The target is a Knr4/Smi1-like domain-containing protein from Niastella. Its binding site combines a short strand, neighbouring helices with hydrophobic side chains, and an acidic C-terminal tail.

Target sequence: MNFLNESYLKFQFIYPPEYIRIVELGLVNIQPWEILVDDRVKLRYEGLKSRYPERKLIPFAQRRDCDDVACWDLNNEGKLIIIHDYASVGYELVKEYNTFWDWFRDAIDDMVNFINDDIE

Starting minibinder, 94 residues: MRRRRYLTIEQAIPVKDPSRGRILLEFARRAAELFKRDDDDVKVPVYVRLEDGRLRIRFRIRVGDDLSREEIREVVREALRKALLLVEALKKLQ

Computed backbone of the complex, before any changes:
């Protein structure tokens, strides 16, 4: 599985070790979250760059059930943020996290909520 | 009557040596039989297949209507822990 690298980005970005660990363990889907690697991360990166030109975002996961995307915000020291993609510029910020593990704990809650949602 | 969704945890691990794909698949399927759950209130079948040079492992979680949110969280955490252990073992075999 391939990350965004310096050759593609045209700048250096170092992925957090915690995230590298998750990807090395092969996690691709922890519904509703999907891990973004290979062509999927490139596609989302380019889309975010086009839709939010004042931001500098490295996406790493996305929800399959809505337009939420988890990113590192390079304009804010790599802080982990959730962007509601396709929102009007200035209305896209959903949430910020201090650590990757704070996000991951919420992702587990999202999994629990996913099980509890009714089919219909 | 309403039904709860199935929750999927999926992993995809590249097979380094294609000639070993069938041996790794057999190991993973045996491990899956150990990690699955088939209790009254919790069903977690574990599926393994070899596809496009990758082992794909799916834990499918379904819980009974009576389980609390806290109990569901424990089921999810247990399945995730097992998924990570299985991949750690597969990586050591390669």
């Amino acid at each position: 599985m391939n990350f965004l690298n310096e050759s593609y980005l045209k700048f250096q970005f170092i992925y957090p070790p915690e995230y590298i660990r998750i990807v090395e363990l092969g996690l691709v889907n922890i519904q509703p979250w999907e891990i973004l690697v290979d062509d999927r991360v490139k596609l989302r990166y380019e889309g975010l760059k086009s839709r939010y030109p004042e931001r500098k975002l490295i996406p790493f996961a996305q929800r399959r059930d809505c337009d939420d995307v988890a990113c590192w915000d390079l304009n804010n020291e790599g802080k982990l943020i959730i962007i509601h993609d396709y929102a009007s510029v200035g209305y896209e910020l959903v949430k910020e996290y201090n650590t990757f593990w704070d996000w991951f704990r919420d992702a587990i809650d999202d999994m629990v909520n996913f099980i509890n949602d009714d089919i219909e | 009557m309403r039904r709860r969704r199935y929750l999927t945890i999926e992993q995809a691990i590249p097979v380094k040596d294609p000639s070993r794909g069938r041996i790794l698949l057999e190991f993973a399927r045996r491990a899956a039989e150990l990690f699955k759950r088939d209790d009254d209130d919790v069903k977690v079948p574990v599926y393994v297949r070899l596809e496009d040079g990758r082992l794909r492992i799916r834990f499918r979680i379904r819980v009974g209507d009576d389980l609390s949110r806290e109990e569901i969280r424990e089921v999810v955490r247990e399945a995730l822990r097992k998924a990570l252990l299985l991949v750690e073992a597969l990586k050591k075999l390669q």

All structures and binding effects described here are computed, not measured.

The binder's first strand pairs with the target between Gly26 and Gln31, its second helix lies across the target's helices, and its arginine-rich N-terminal loop meets the tail. Each mutant is compared with its parent, the best design so far, and its mutations are carried forward only where stated.

## Mutant 1: R5N

Introduced into the binder, R5N gives a predicted affinity that is severely compromised. In the parent's loop, Arg5 rests against target Phe114, shares a backbone hydrogen bond with Ile115 and forms a salt bridge with Asp117. Asn5 keeps none of these, and binder Leu7 also loses target Phe114. Asparagine probably lacks the reach and charge this site needs.

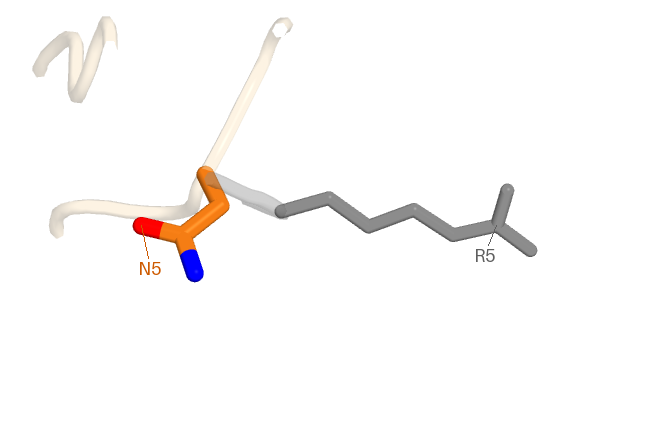
R5N, with the old binder overlaid on the new pose: the old side chain is gray, the new orange, and target residues, blue elsewhere, are too distant to draw. The close-ups each come from a single predicted structure, whose polar contacts are dashed; the text counts only contacts that most of the models share.

## Mutant 2: R54Q, E88L, K91E

With R54Q, E88L and K91E, predicted binding weakens. On the binder's second helix, Leu88 loses glutamate's salt bridge to target Arg21 and its packing against Leu25. Binder Glu91 loses lysine's hydrogen bond to the backbone of target Glu24, whose like charge may repel it. Position 54, on the third strand, had little contact to lose.

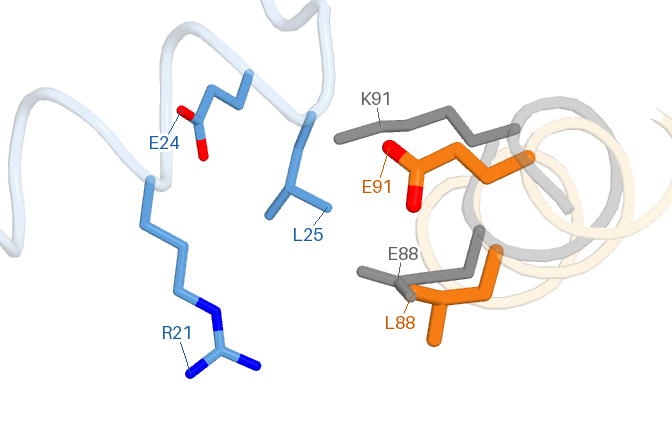
E88L and K91E beside target Arg21, Glu24 and Leu25.

## Mutant 3: R4F, R5I, R73Q

The R4F, R5I, R73Q mutant's computed affinity is far lower than the parent's. No reliable bound structure emerges. The replaced arginines bonded to target Asn116, Asp117 and Asp109, respectively, so removing positive charge opposite an acidic surface is a plausible cause.

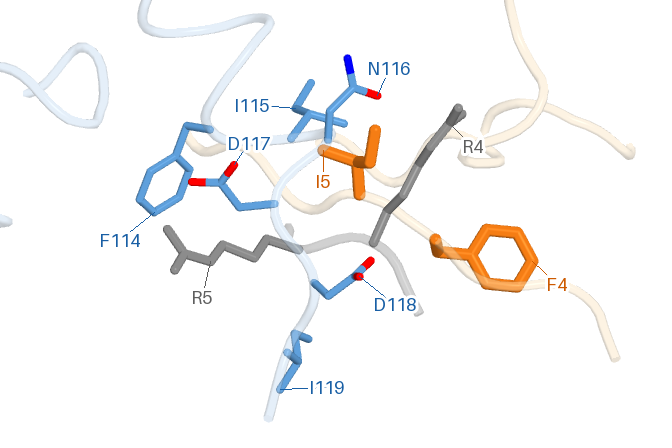
R5I and R4F overlaid on the parent's pose, near target Phe114 through Ile119.

## Mutant 4: R5M, L80Q

Together, R5M and L80Q severely compromise predicted affinity, and the binder's placement becomes uncertain. Methionine is long but cannot form the salt bridge to target Asp117. On the second helix, polar glutamine replaces a leucine that lay against target Leu27 and Phe104. Either change could be responsible.

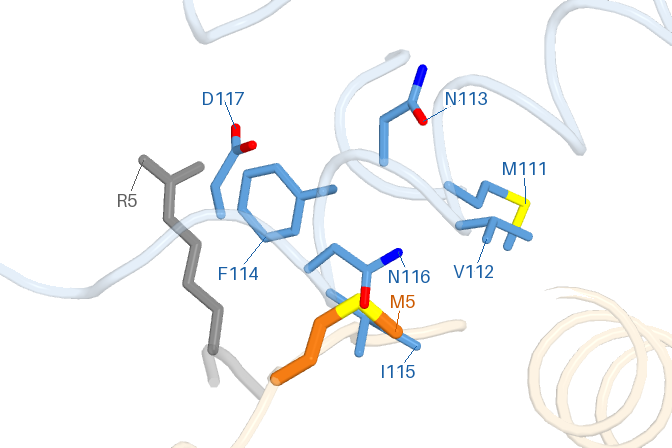
R5M overlaid on the parent's pose, near target Met111 through Asp117.

## Mutant 5: E10K, I13Q

With E10K and I13Q, modelled binding weakens sharply. In the parent's first strand, Glu10 pairs with the backbone of target Val28 and Asn29, while Ile13 only grazes target Glu24 through Gly26. The mutant has no dependable bound arrangement, and the old contacts do not explain why.

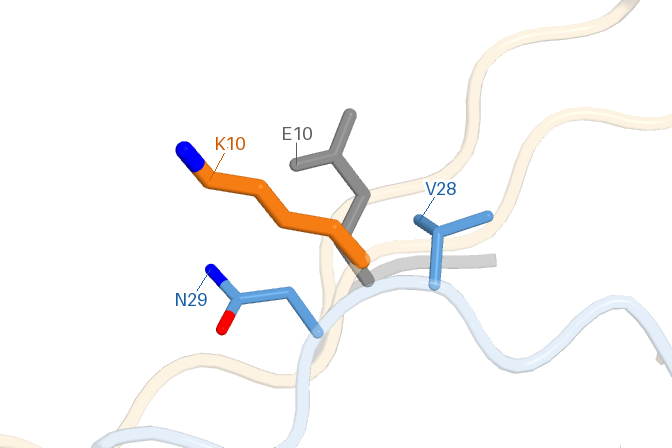
E10K overlaid on the parent's pose, beside target Val28 and Asn29.

## Mutant 6: L86I, V87S

The L86I, V87S mutant's predicted affinity is higher than the parent's. On the second helix, Ser87 retains valine's contact with target Leu25 and adds a hydrogen bond to its backbone, while binder Gln11 gives one up. Position 86 makes no lasting target contact either way. The hydroxyl may explain the gain, but is not tested alone. Both mutations are carried forward.

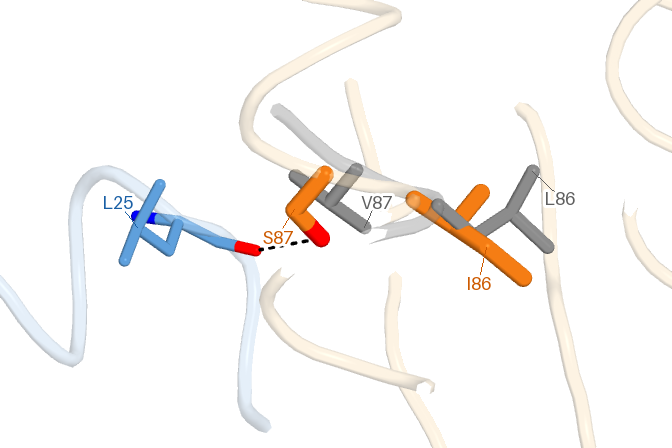
V87S and L86I with target Leu25.

## Mutant 7: R4H, L7M, T8N

Introduced together, R4H, L7M and T8N compromise computed affinity. The first strand's Met7 and Asn8 preserve the old contacts, but binder His4 loses arginine's hold on target Ile115 and Asn116. Its neighbour Arg5 loses its bonds to target Ile115 and Asp117, suggesting a loosened loop.

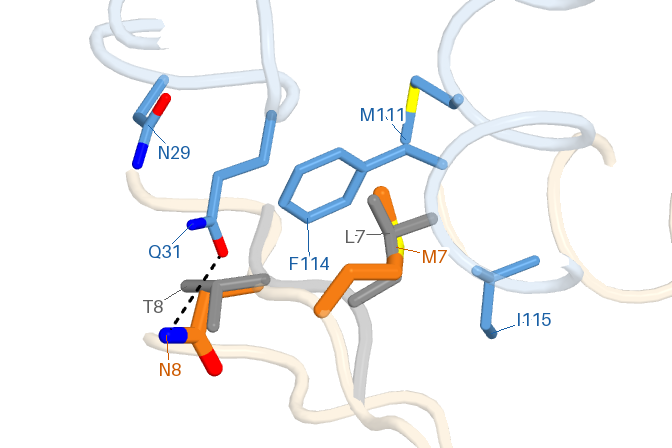
L7M and T8N near target Gln31, Met111, Phe114 and Ile115.

## Mutant 8: L7I, L80Y

With L7I and L80Y, predicted binding weakens greatly, leaving no trustworthy structure. The parent's Leu7 touches target Gln31, Met111, Phe114 and Ile115, and its Leu80 fits against target Phe104, Ile108 and Met111. Tyrosine may be too bulky there, although isoleucine's different branching could also matter.

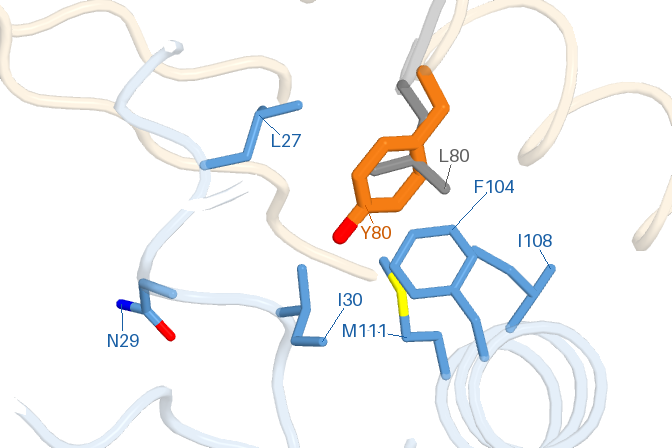
L80Y near target Leu27, Phe104, Ile108 and Met111.

## Mutant 9: R4A, E10V

The R4A, E10V mutant's modelled affinity is far below the parent's. Binder Val10 maintains strand pairing, while Ala4 trades contacts with target Ile115 and Asn116 for a backbone bond to Asp118. Binder Arg5 again loses its bonds to target Ile115 and Asp117, so a rearranged loop may be the cost.

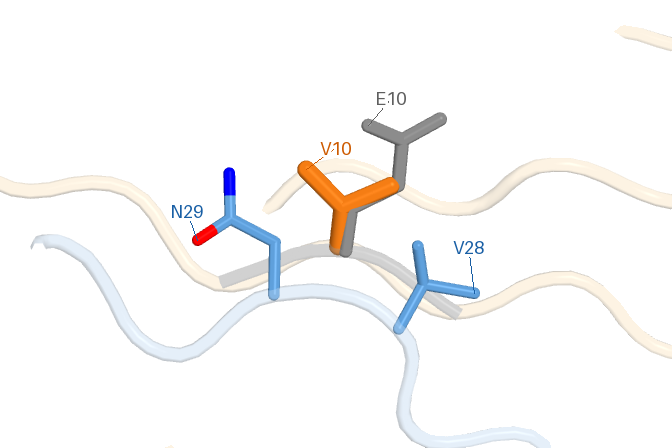
E10V beside target Val28 and Asn29.

## Mutant 10: I13L

Introduced into the binder, I13L improves predicted affinity. Isoleucine at this first-strand position only brushes target Leu25 and Gly26, whereas leucine settles against both. Moving the branch farther from the backbone apparently improves the fit. Binder Arg54 also gains a salt bridge to target Asp38. I13L joins the parent.

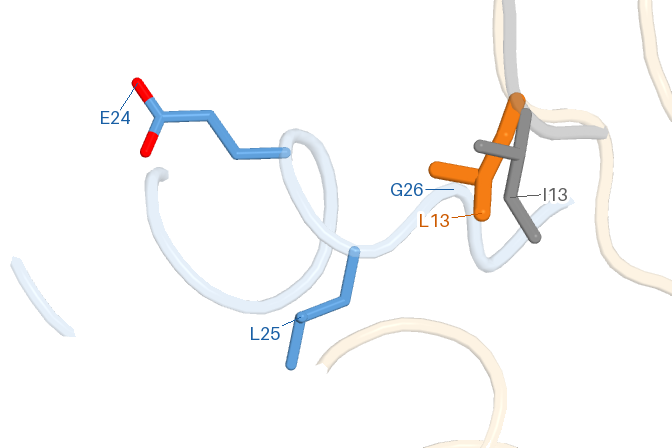
I13L beside target Glu24, Leu25 and Gly26.

## Mutant 11: T8I, F59I

With T8I and F59I, computed binding weakens. Binder Ile8 keeps backbone pairing with target Gln31 but loses threonine's other hydrogen bonds to it, and binder Arg4 shifts from target Ile115 and Asn116 to Asp118. Position 59, on the third strand, has no stable target contact before or after, though it could affect the fold.

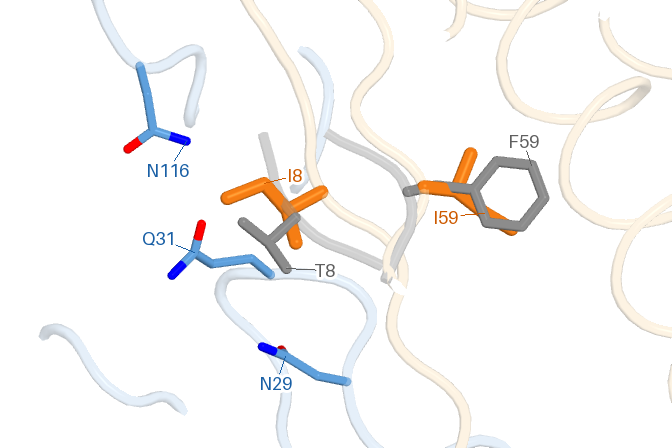
T8I and F59I with target Asn29, Gln31 and Asn116.

## Mutant 12: R73Q, K91I

The R73Q, K91I mutant's expected affinity is lower than the parent's. On the second helix, Gln73 replaces the salt bridge to target Asp109 with a hydrogen bond. Binder Ile91 still touches target Leu25 but loses Glu24. Both mutations remove positive charge near acidic residues, which may explain the decline.

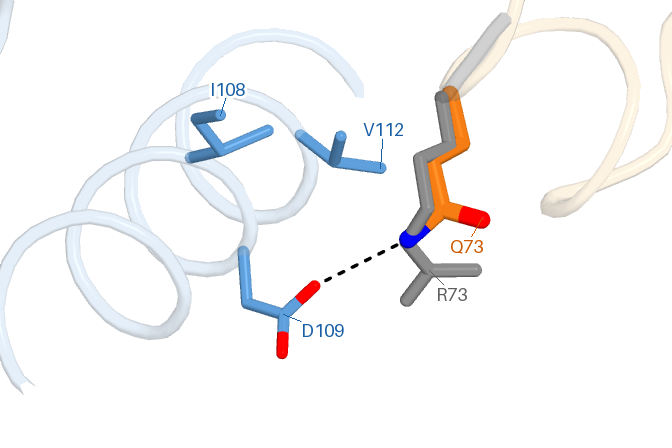
R73Q beside target Ile108, Asp109 and Val112.

## Mutant 13: M1H, A12V, I61V

In combination, M1H, A12V and I61V severely compromise predicted affinity. The binder's terminal His1 gains a hydrogen bond to target Glu120, and its first-strand Val12 adds packing against target Met1 and Val28. However, third-strand Val61 loses a faint contact with target Ile115, binder Arg5 loses its backbone bond to that residue, and binder Leu7 leaves target Phe114. These losses may outweigh the gains.

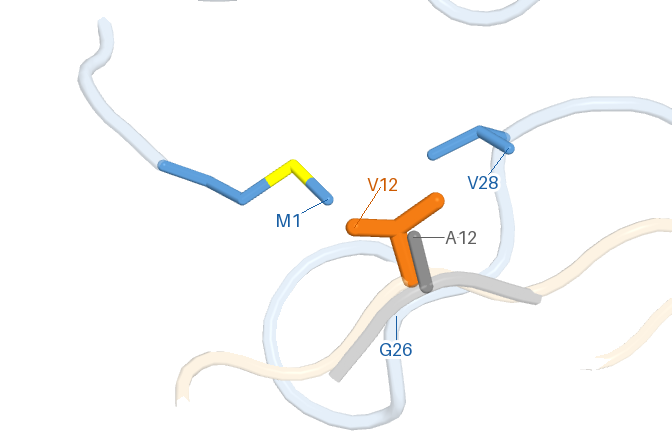
A12V beside target Met1, Gly26 and Val28.

## Mutant 14: R3W, L7I, R73Q

With R3W, L7I and R73Q, predicted binding holds roughly steady. Loop position 3 loses only a marginal contact with target Asp118. Binder Ile7 keeps leucine's partners, casting suspicion on L80Y in mutant 8. Binder Gln73 loses the salt bridge to target Asp109, but binder Arg69 takes it over, perhaps compensating.

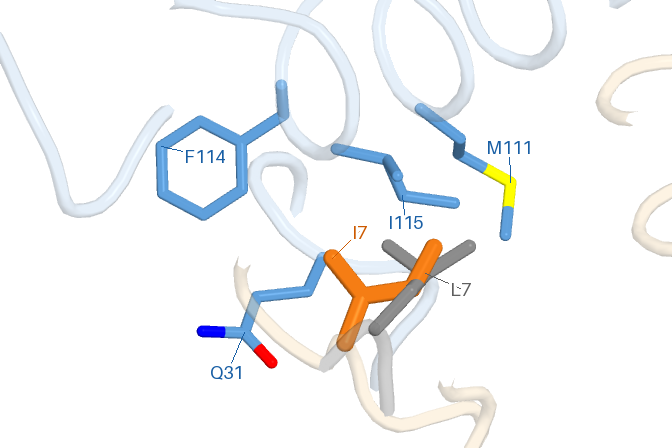
L7I among target Gln31, Met111, Phe114 and Ile115.

## Mutant 15: R5K, L7G, A12V

The R5K, L7G, A12V mutant's computed affinity is higher than the parent's. Binder Lys5, long and positive like arginine, retains target Phe114, Ile115 and Asp117. Binder Val12 again reaches target Met1 and Val28. Gly7 surrenders most of leucine's packing, yet binder Ile61 and Ile72 now meet target Ile115 and Asn116, respectively, perhaps because the surfaces can settle closer. No mutation can be credited alone, and all three are kept.

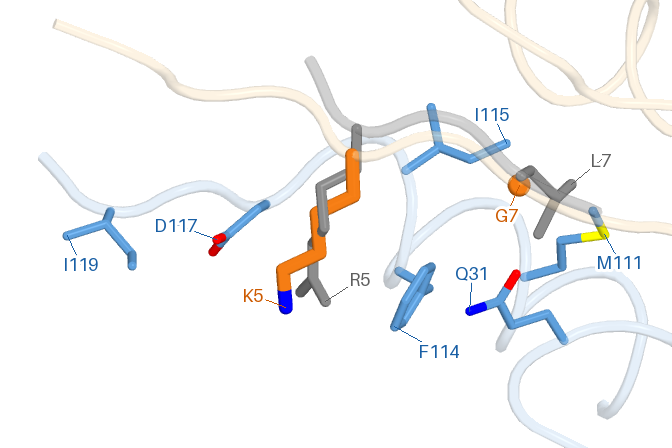
R5K and L7G near target Gln31, Met111, Phe114, Ile115 and Asp117.

## Mutant 16: Y6H, T8I, L93Y

Introduced into the binder, Y6H, T8I and L93Y leave predicted affinity roughly conserved. Loop position 6 still skims the target, and helix position 93 still makes no lasting contact. Binder Ile8 loses a side-chain hydrogen bond to target Gln31 but keeps those involving backbone, so losing the hydroxyl alone probably does not explain mutant 11.

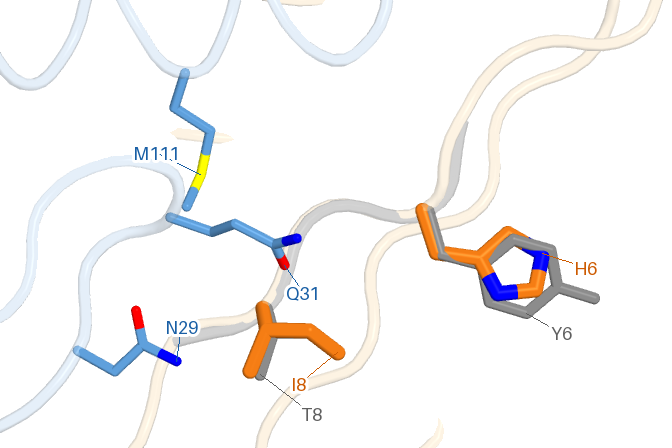
T8I and Y6H near target Asn29, Gln31 and Met111.

## What the predictions favor

The best design is mutant 15, which carries R5K, L7G, A12V, I13L, L86I and V87S and is predicted to bind far better than the starting design.

Final sequence: MRRRKYGTIEQVLPVKDPSRGRILLEFARRAAELFKRDDDDVKVPVYVRLEDGRLRIRFRIRVGDDLSREEIREVVREALRKALLISEALKKLQ

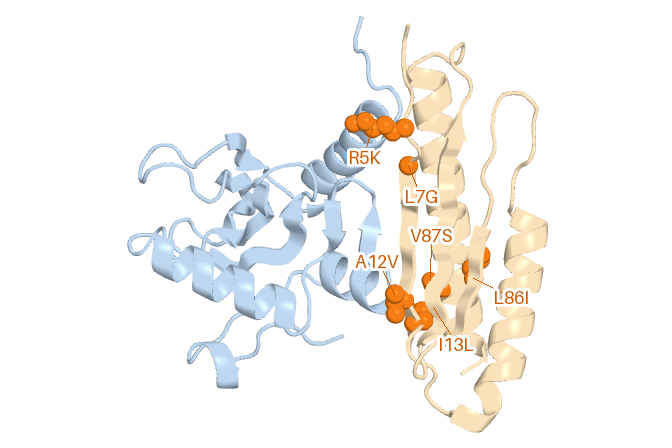
The final complex, with the target pale blue, the binder pale orange and the changed side chains as orange spheres.

The predictions favor a binder strand whose positions 8, 10 and 12 pair with the target's backbone, followed by leucine at 13 against target Leu25 and Gly26. Position 5 needs a long, positive side chain to reach target Asp117, and arginine at 4 appears to support the same loop. Glycine at 7 and valine at 12 are favored in combination with lysine at 5, but are untested alone.

Along the second helix, the best design places aliphatic side chains at 72, 76, 80 and 84 against the target's hydrophobic surface. Polar residues line the edges: binder Arg73 and Glu88 pair with target Asp109 and Arg21, while binder Ser87 and Lys91 bond to the backbone of target Leu25 and Glu24.

Avoid uncharged residues at position 5 and, on less direct evidence from combined mutations, polar or bulky residues at 80 and uncompensated losses of the helix's salt bridges.